The target was a putative transcriptional regulator from Acidilobales, and the sequence used may represent a single domain of it. The binding site was a largely helical surface of small aliphatic and hydroxyl-bearing side chains, tyrosines and several charged residues.

Target sequence: MSREGKISKAMARLIKNVTVHTLWIYVLAILARGSTYPYQVKKKIKDTFHFNPPTVTLYTVMYRLEKEGLIRKTENGSYEITEDGKIALKNASDTLKQLSETLDHI

The binder was a 121-residue nanobody with this starting sequence: DVQLVESGGGLVQPGGSLRLSCAASGFTSSIIMEGWFRQAPGKEREFIGAIEVADGRTYYEVSEKGRFTISRDNSKNTLYLQMNSLRPEDTAVYYCAAAALKGEYNPEEYWGQGTLVTVSS

Predicted complex (target, then binder):
Amino acid sequence: MSREGKISKAMARLIKNVTVHTLWIYVLAILARGSTYPYQVKKKIKDTFHFNPPTVTLYTVMYRLEKEGLIRKTENGSYEITEDGKIALKNASDTLKQLSETLDHI
Amino acid sequence: DVQLVESGGGLVQPGGSLRLSCAASGFTSSIIMEGWFRQAPGKEREFIGAIEVADGRTYYEVSEKGRFTISRDNSKNTLYLQMNSLRPEDTAVYYCAAAALKGEYNPEEYWGQGTLVTVSS
């Protein structure tokens, strides 16, 4: 029997903080798999990471990533990750992994 | 303090046109992105399109087929939705939403109260 419907308020805040509030990581992860239109990025995040980013928030995050040089728009209007974006994604992944491993060994 | 107020809704006949407005006030930081949504009775809220405030680039849900046009007057801090060739299935409450930074990397999303559009004979 599943107990997935009973989480603490603290845990709910954590989930939001590592999903919607760090949305840029998941955008980079989707784009690392291949050039993608913004509409499809939302769908792929939902399908891959099992949360549904608010639409205006997603477009805003992608705008910021573009201005920071972590993604760029292609000629056909899709987006692709840059080399700086790939570095940022790897650093984010390593950071999360290190934190998780530290928590496990306290 | 922060407000998004939609206006311009009402009753219109099929084939008609309507322009909705969304006036933004009380924002202490710049709005980065604004968009339009609608929710028909008994349906989930759906995305219509969005505009980048600084660059004016627009994005539309693929199904819109060019009947709707999003624009913004940055001097009036007002977002517009021009709707043409209206059909009864366009009947819905129309909402605007905005993302603005609050001195952080994560934008906050703000919503208006909605304006009702009814397309009926």

All structures were computed, and each change in binding reflects how a predictive model rated the variant's interface, not a measurement. Residues are numbered sequentially along each chain, not by an antibody scheme.

In the starting model, binder Met33 in CDR1 and the framework residues Phe37 and Phe47 together covered target Thr55, Val56, Tyr59 and Thr60. CDR2 lay beside target Tyr63, Glu66 and Lys67, while CDR3 reached target His21, Val56, Thr57, Thr60 and Arg64. Each variant was made from and compared with the parent, the best design up to that point, which was replaced only when a variant ranked better.

Glu52Val, in CDR2, was predicted to leave binding about the same. Valine kept the contact with target Tyr63 and removed a negative charge near target Glu66. Binder Asp55 gained a hydrogen bond to target Tyr63 but lost its salt bridge to target Lys67, and binder Tyr59 lost its hydrogen bond to target Tyr79. These changes may have cancelled, and the starting design remained the parent.

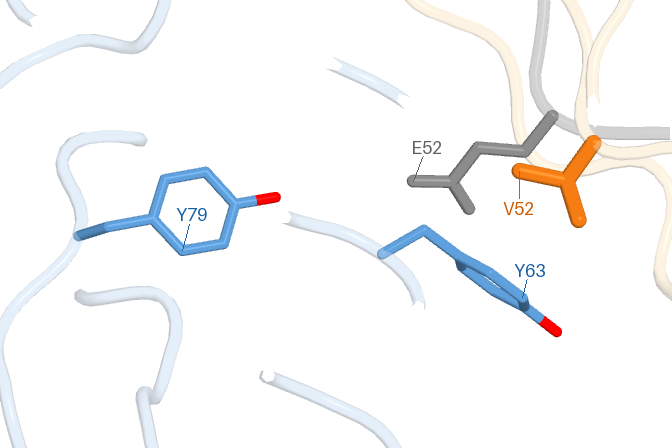
Glu52Val is shown with the old side chain in gray, the new one in orange, and target Tyr63 and Tyr79 in blue. Throughout, dashed lines are the polar contacts of just the one model drawn; the description keeps to bonds found in a majority of the models.

Pairing Glu52Val with Tyr105Glu in CDR3 was predicted to boost binding. Binder Tyr105 had only grazed target Arg64, whereas Glu105 formed a backbone hydrogen bond to it, and binder Glu108 gained a salt bridge with target Lys16. Since Val52 alone had been neutral, the gain in this background appeared to depend on Glu105, perhaps through a shift of the loop. Both mutations were carried forward.

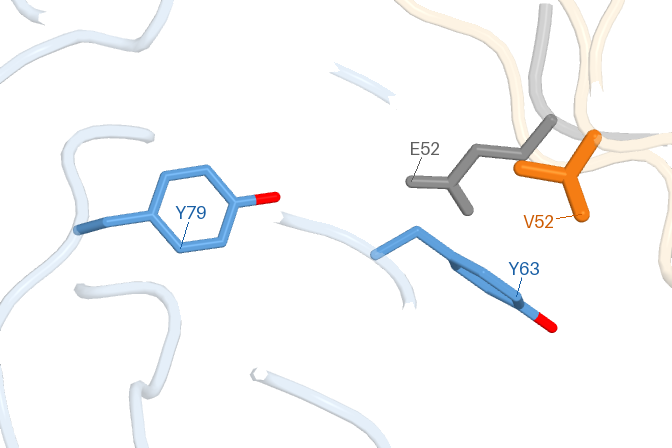
Glu52Val in the double variant is shown with target Tyr63 and Tyr79.

Asp55Tyr, in CDR2, was predicted to diminish binding. The aspartate's hydrogen bond to target Tyr63 gave way to packing by the new ring, and binder Arg57 lost contact with that tyrosine and came near the like-charged target Lys73. The larger side chain may have displaced its neighbor unfavorably.

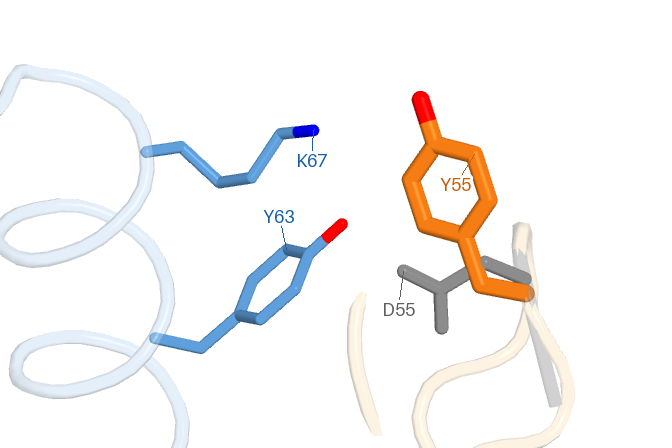
Asp55Tyr is shown beside target Tyr63 and Lys67.

Met33Asp in CDR1, with Ala98Tyr and Glu109Asn in CDR3, was predicted to diminish binding sharply, and the nanobody could not be placed reliably. In the parent, Met33 lay against target Val56, Tyr59, Thr60 and Tyr63, Ala98 just reached target Val56, and Glu109 hydrogen-bonded to target Val56 and Thr57. Burying a charge, adding bulk and disturbing those bonds were all plausible causes, which this variant could not separate.

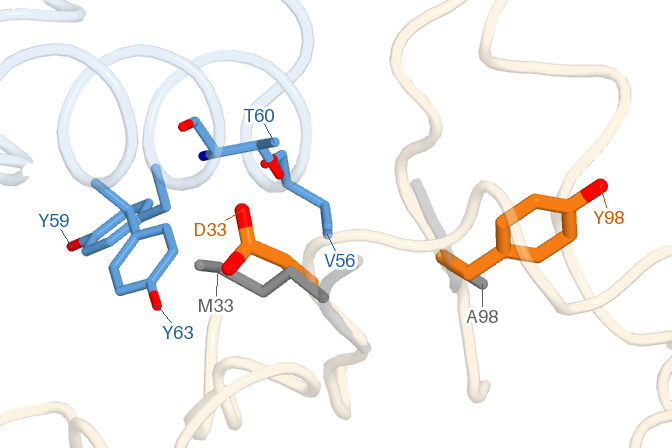
Met33Asp and Ala98Tyr are overlaid on the parent's pose, with target Val56, Tyr59, Thr60 and Tyr63.

A variant combining Asp55Thr and Arg57Leu in CDR2 with Glu108Tyr in CDR3 greatly diminished predicted binding and gave no dependable model of the complex. The original residues had made a hydrogen bond to target Tyr63 and salt bridges to target Glu66 and Lys16, respectively. Removing these charged side chains together may have cost too much polar complementarity.

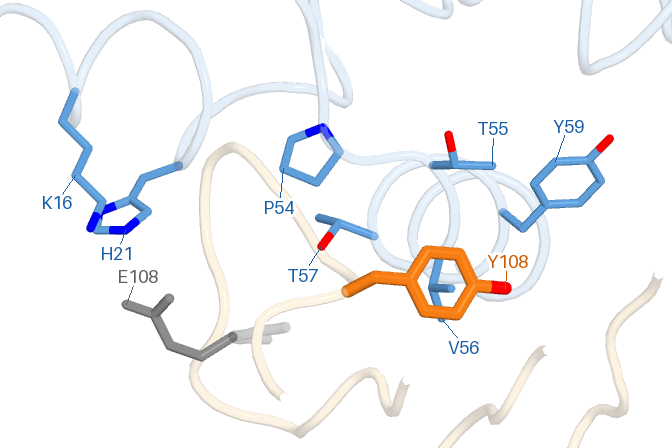
Glu108Tyr is overlaid on the parent's pose, with target residues including Lys16, His21 and Pro54 to Thr57.

Val52Phe, in CDR2, was predicted to diminish binding severely. Valine had rested against target Tyr63, but with phenylalanine the binding mode became uncertain. Because both glutamate and valine had been accommodated here, the rigid ring was probably too bulky for the space.

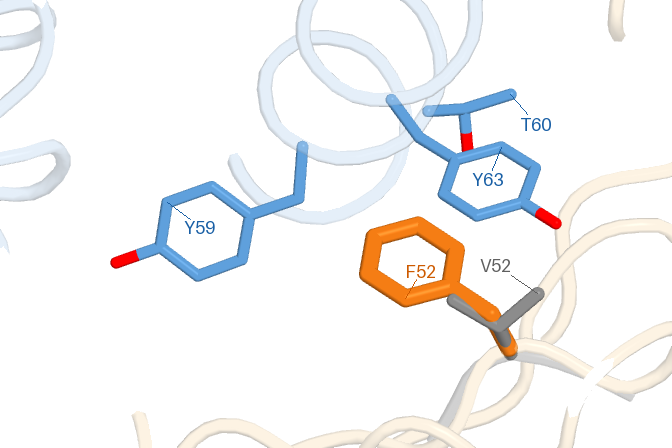
Val52Phe is shown with target Tyr59, Thr60 and Tyr63.

Tyr59Leu in CDR2 with Asn106His in CDR3 left predicted binding essentially unchanged. Leucine preserved the packing against target Tyr59, and histidine added a hydrogen bond to the existing contact with target His21. Elsewhere, binder Asp55 lost its hydrogen bond to target Tyr63, and binder Glu108 its salt bridge to target Lys16. Gains and losses apparently balanced, and neither mutation was kept.

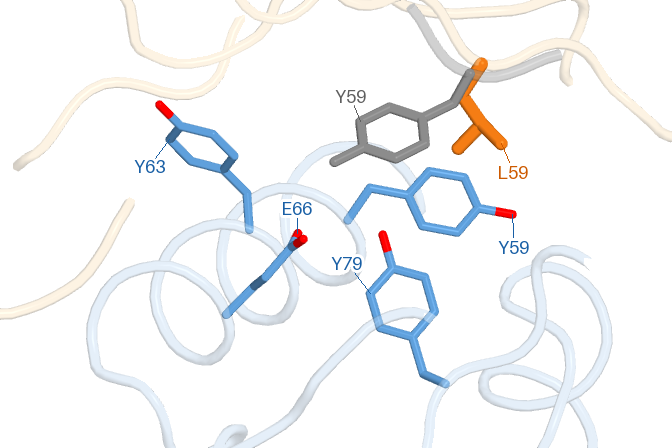
Binder Tyr59Leu is shown with target Tyr59, Tyr63, Glu66 and Tyr79.

Glu109Phe, in CDR3, was predicted to diminish binding greatly, leaving no reliable docked arrangement. The glutamate had lain against target Pro54 and Val56 and hydrogen-bonded to the backbone of Val56 and Thr57 and to the Thr57 side chain. A carboxylate suits the exposed backbone amides at the start of a helix, and phenylalanine presumably left such groups without a partner.

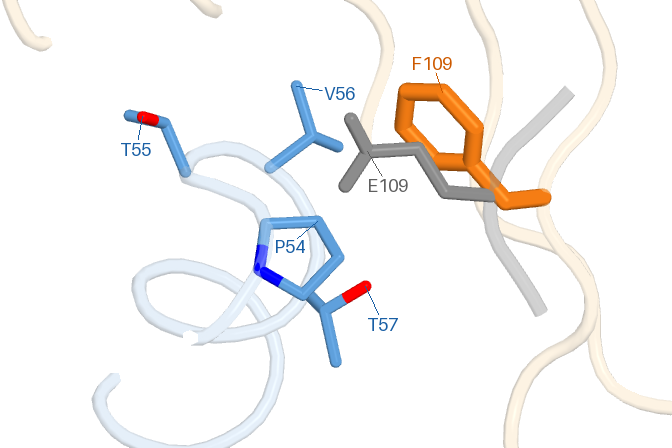
Glu109Phe is shown with target Pro54, Thr55, Val56 and Thr57.

The CDR2 mutation Tyr59Gly strongly diminished predicted binding. The binder's ring had packed against target Tyr59, whereas glycine made no consistent contact. The polar contacts of binder Asp55 and Glu108 also disappeared, but they had done so without a net penalty in the Leu59 variant. Lost packing or a more flexible backbone was therefore the likelier cause.

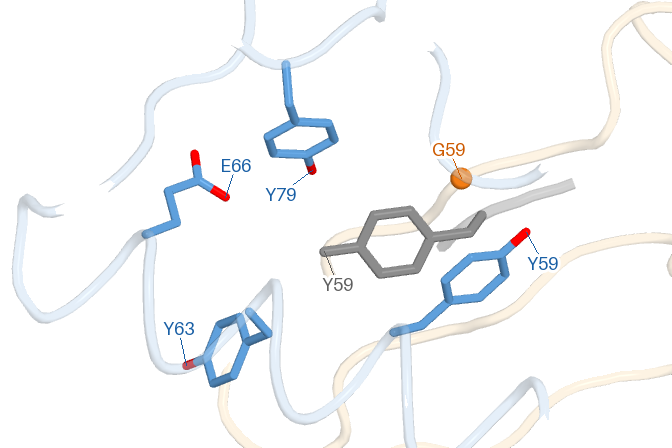
Binder Tyr59Gly is shown with target Tyr59, Tyr63, Glu66 and Tyr79.

Asn106Asp and Pro107Ile, adjacent in CDR3, were together predicted to have little effect on binding. Isoleucine retained proline's contact with target Thr60 and also reached Thr57, while aspartate barely met target His21, against which asparagine had packed. Better contact at one position may have been offset at the other, and the parent was retained.

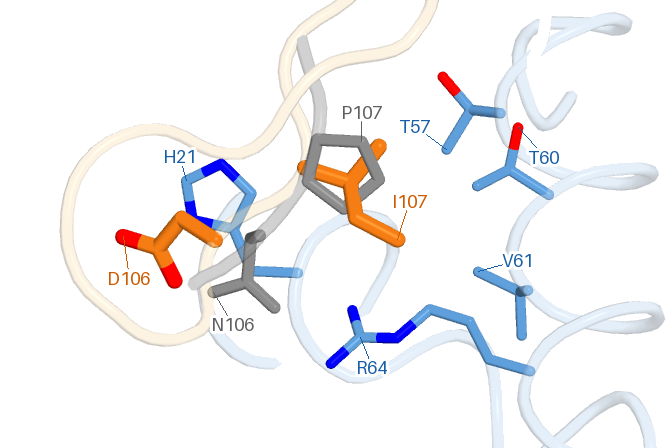
Pro107Ile and Asn106Asp are shown with target His21, Thr57, Thr60, Val61 and Arg64.

Ala99Ile with Pro107Trp, both in CDR3, was predicted to diminish binding sharply. Isoleucine touched target Val56 and Thr60 as alanine had, and tryptophan extended beyond Thr60 to target Val61 and Arg64. However, binder Met33, Asn106 and Glu108 lost their respective contacts with target Tyr63, His21 and Lys16. The combined bulk may have wedged the surfaces apart despite the added local contact.

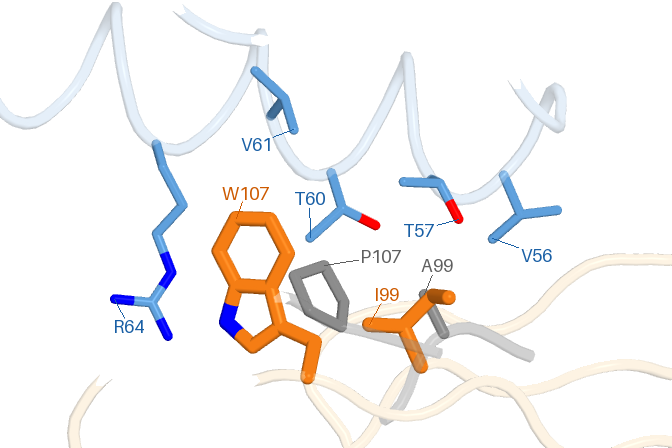
Pro107Trp and Ala99Ile are shown with target Val56, Thr57, Thr60, Val61 and Arg64.

Asn106Gln, in CDR3, made no appreciable difference to predicted binding and was not kept. Glutamine lay against target His21 just as asparagine had, suggesting that there was room for a longer amide but nothing further for it to engage.

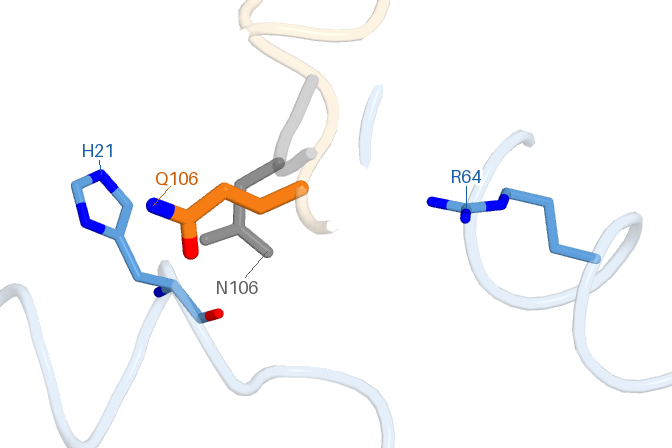
Asn106Gln is shown with target His21 and Arg64.

With Pro107Thr, in the same loop, predicted binding stayed level with the parent's. Proline's packing against target Thr60 was replaced by glancing contacts with target Thr57, Thr60 and Arg64, and binder Ala99 lost its contact with Thr60. The proline ring thus seemed dispensable, although threonine offered no advantage.

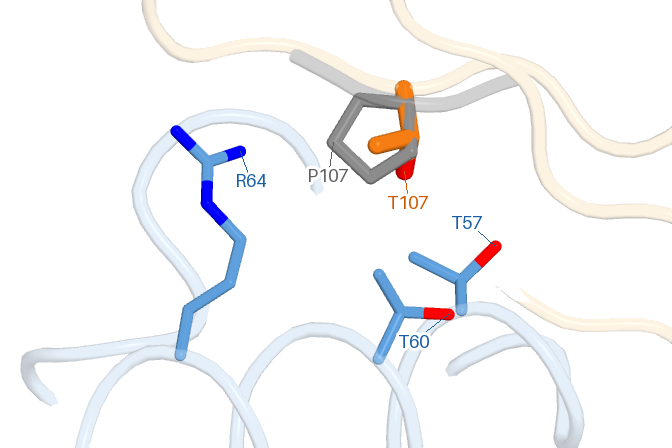
Pro107Thr is shown with target Thr57, Thr60 and Arg64.

Tyr59His in CDR2 with Glu105Trp in CDR3 was predicted to diminish binding. Histidine still packed against target Tyr59, but tryptophan only brushed target His21 and Arg64, and the backbone hydrogen bond to Arg64 was gone. Binder Asp55 and Glu108 also lost their polar contacts. These losses apparently went uncompensated, although the decline could not be assigned to either mutation alone.

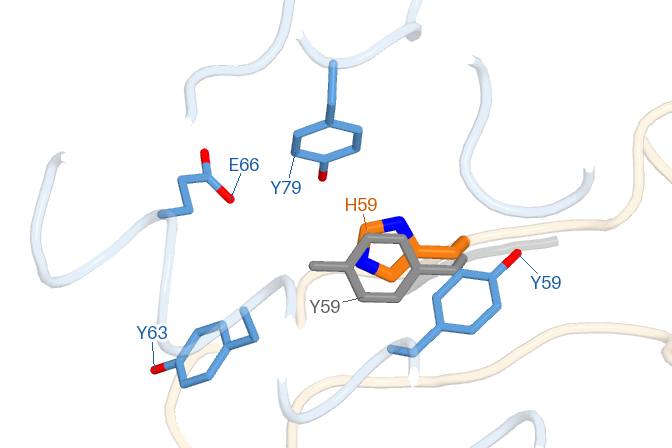
Binder Tyr59His is shown with target Tyr59, Tyr63, Glu66 and Tyr79.

Pro107Ile on its own was predicted to boost binding. Where proline had touched target Thr60, isoleucine packed against target Thr57 and Arg64. A branched hydrophobic side chain of moderate size plausibly suited the threonine methyl group and the aliphatic stem of the arginine. The result also implied that Asn106Asp had masked this benefit earlier. Ile107 joined Val52 and Glu105 in the parent.

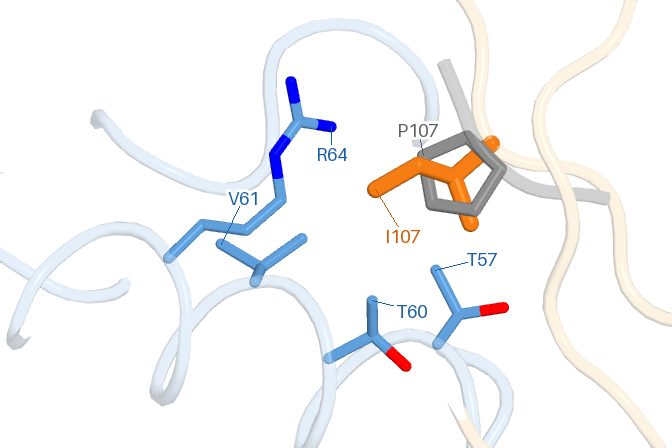
Pro107Ile is shown with target Thr57, Thr60, Val61 and Arg64.

The CDR3 pair Ala99Phe and Glu109Thr severely diminished predicted binding, and no trustworthy complex emerged. Binder Ala99 had fitted against target Val56 and Thr60, where a phenyl ring might clash. Threonine was probably too short to reproduce the hydrogen bonds from Glu109 to the target backbone. Either mutation, or both, could have been responsible.

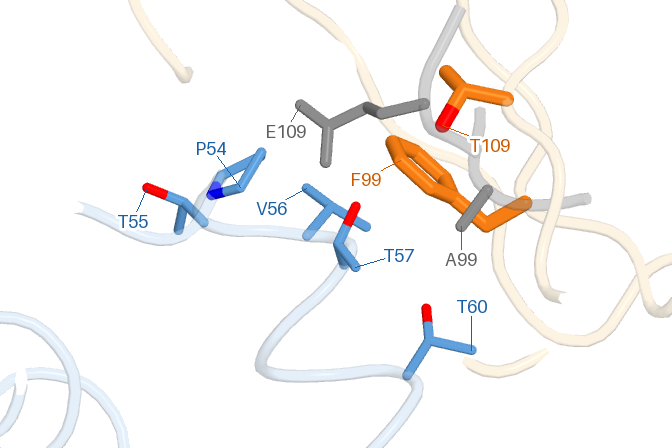
Glu109Thr and Ala99Phe are shown with target Pro54 to Thr57 and Thr60.

Glu109Ser, in CDR3, was predicted to diminish binding. Serine kept a hydrogen bond to target Thr57 but lost the bonds to the target backbone and the packing against Pro54 and Val56. The penalty was milder than with phenylalanine, consistent with a small hydroxyl-bearing residue filling only part of the glutamate's role.

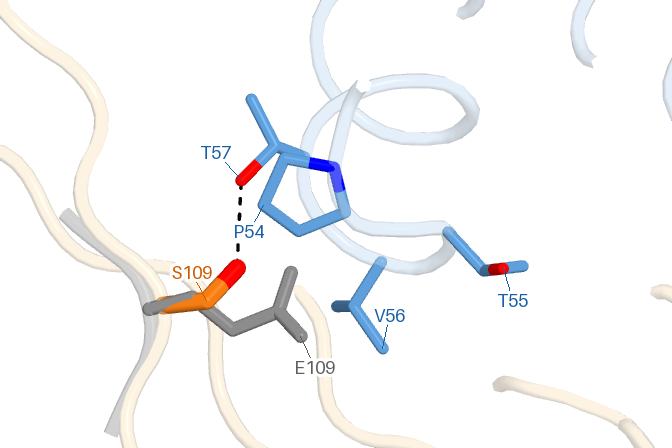
Glu109Ser is shown with target Pro54, Thr55, Val56 and Thr57.

Ile32Asp and Glu34Tyr in CDR1, with Leu101Tyr in CDR3, left predicted binding much as it was. Aspartate kept isoleucine's contact with target Thr60, and Tyr34 grazed target Val56, where glutamate had made no steady contact. Tyr101 lay more fully against target Arg64 than leucine had, and binder Asn106 gained a hydrogen bond to target His21, while binder Ala99 lost contact with Thr60. The added contacts brought no net benefit, so the parent stood.

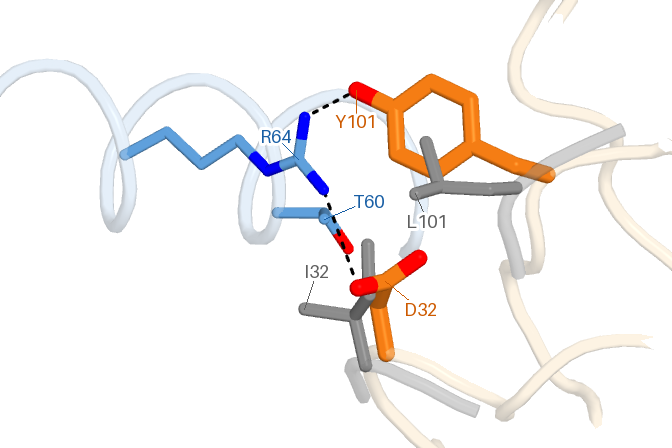
Ile32Asp and Leu101Tyr are shown with target Thr60 and Arg64.

Ile32Leu in CDR1, Arg57Gln in CDR2 and Glu105Tyr in CDR3 were together predicted to boost binding. Leucine retained the contact with target Thr60, and glutamine stayed against target Tyr63 while giving up arginine's salt bridge to target Glu66. Binder Glu105 no longer made a steady contact in this parent, and the restored tyrosine only skimmed target Arg64. The contacts did not explain the gain, and all three mutations were carried forward as a set.

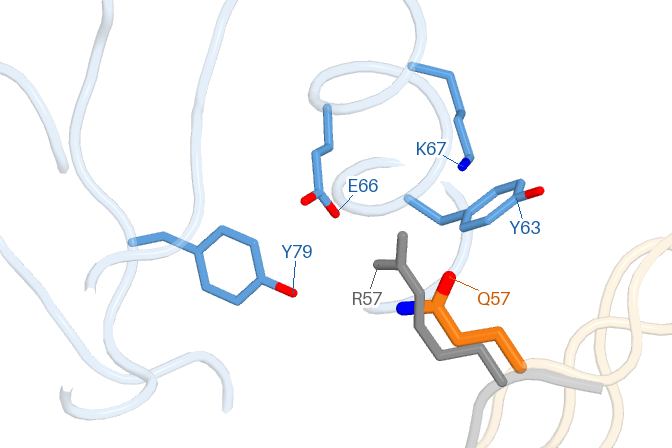
Arg57Gln is shown with target Tyr63, Glu66, Lys67 and Tyr79.

This variant was the best design overall, with the sequence: DVQLVESGGGLVQPGGSLRLSCAASGFTSSILMEGWFRQAPGKEREFIGAIVVADGQTYYEVSEKGRFTISRDNSKNTLYLQMNSLRPEDTAVYYCAAAALKGEYNIEEYWGQGTLVTVSS

It differed from the start by Ile32Leu, Glu52Val, Arg57Gln and Pro107Ile, position 105 having returned to tyrosine. Its interface was modelled with confidence, and its predicted binding was far better than that of the starting design.

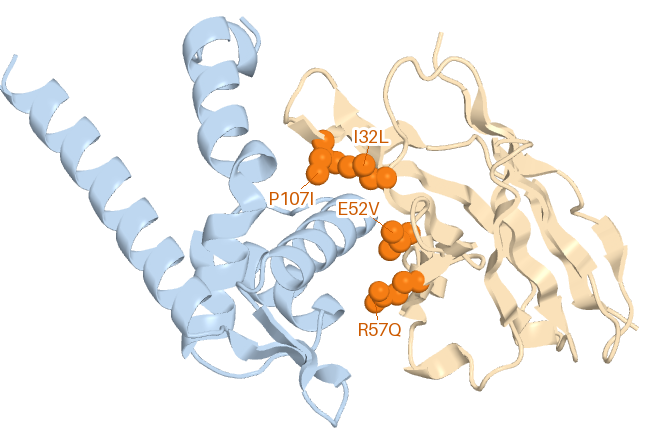
The whole final complex is shown with the target in pale blue, the binder in pale orange and the side chains that differ from the start as orange spheres.

Overall, the predictions favored a binder that covered target Thr55, Val56, Tyr59 and Thr60 with nonpolar side chains, supplied here by Met33, Phe37, Phe47 and Ala99, although none of these was varied alone. The clearest polar preference was for glutamate at binder position 109, hydrogen-bonded to target Val56 and Thr57, since every variant that replaced it ranked lower. Binder position 59 needed a side chain large enough to pack against target Tyr59, and position 107 did best with isoleucine against target Thr57. Around target Tyr63, the favored design used a compact Val52 with polar Asp55 and Gln57. Binder Asn106 and Glu108 faced target His21 and Lys16, and positions 32 and 106 accepted varied side chains.

The predictions disfavored glycine at binder position 59 and aromatic rings at 52, 55 and 109. With less certainty, because the mutations came in combination, they also disfavored a charge at 33, larger residues at 98 and 99, tryptophan at 107, and removing the charges at 55, 57 and 108 all at once.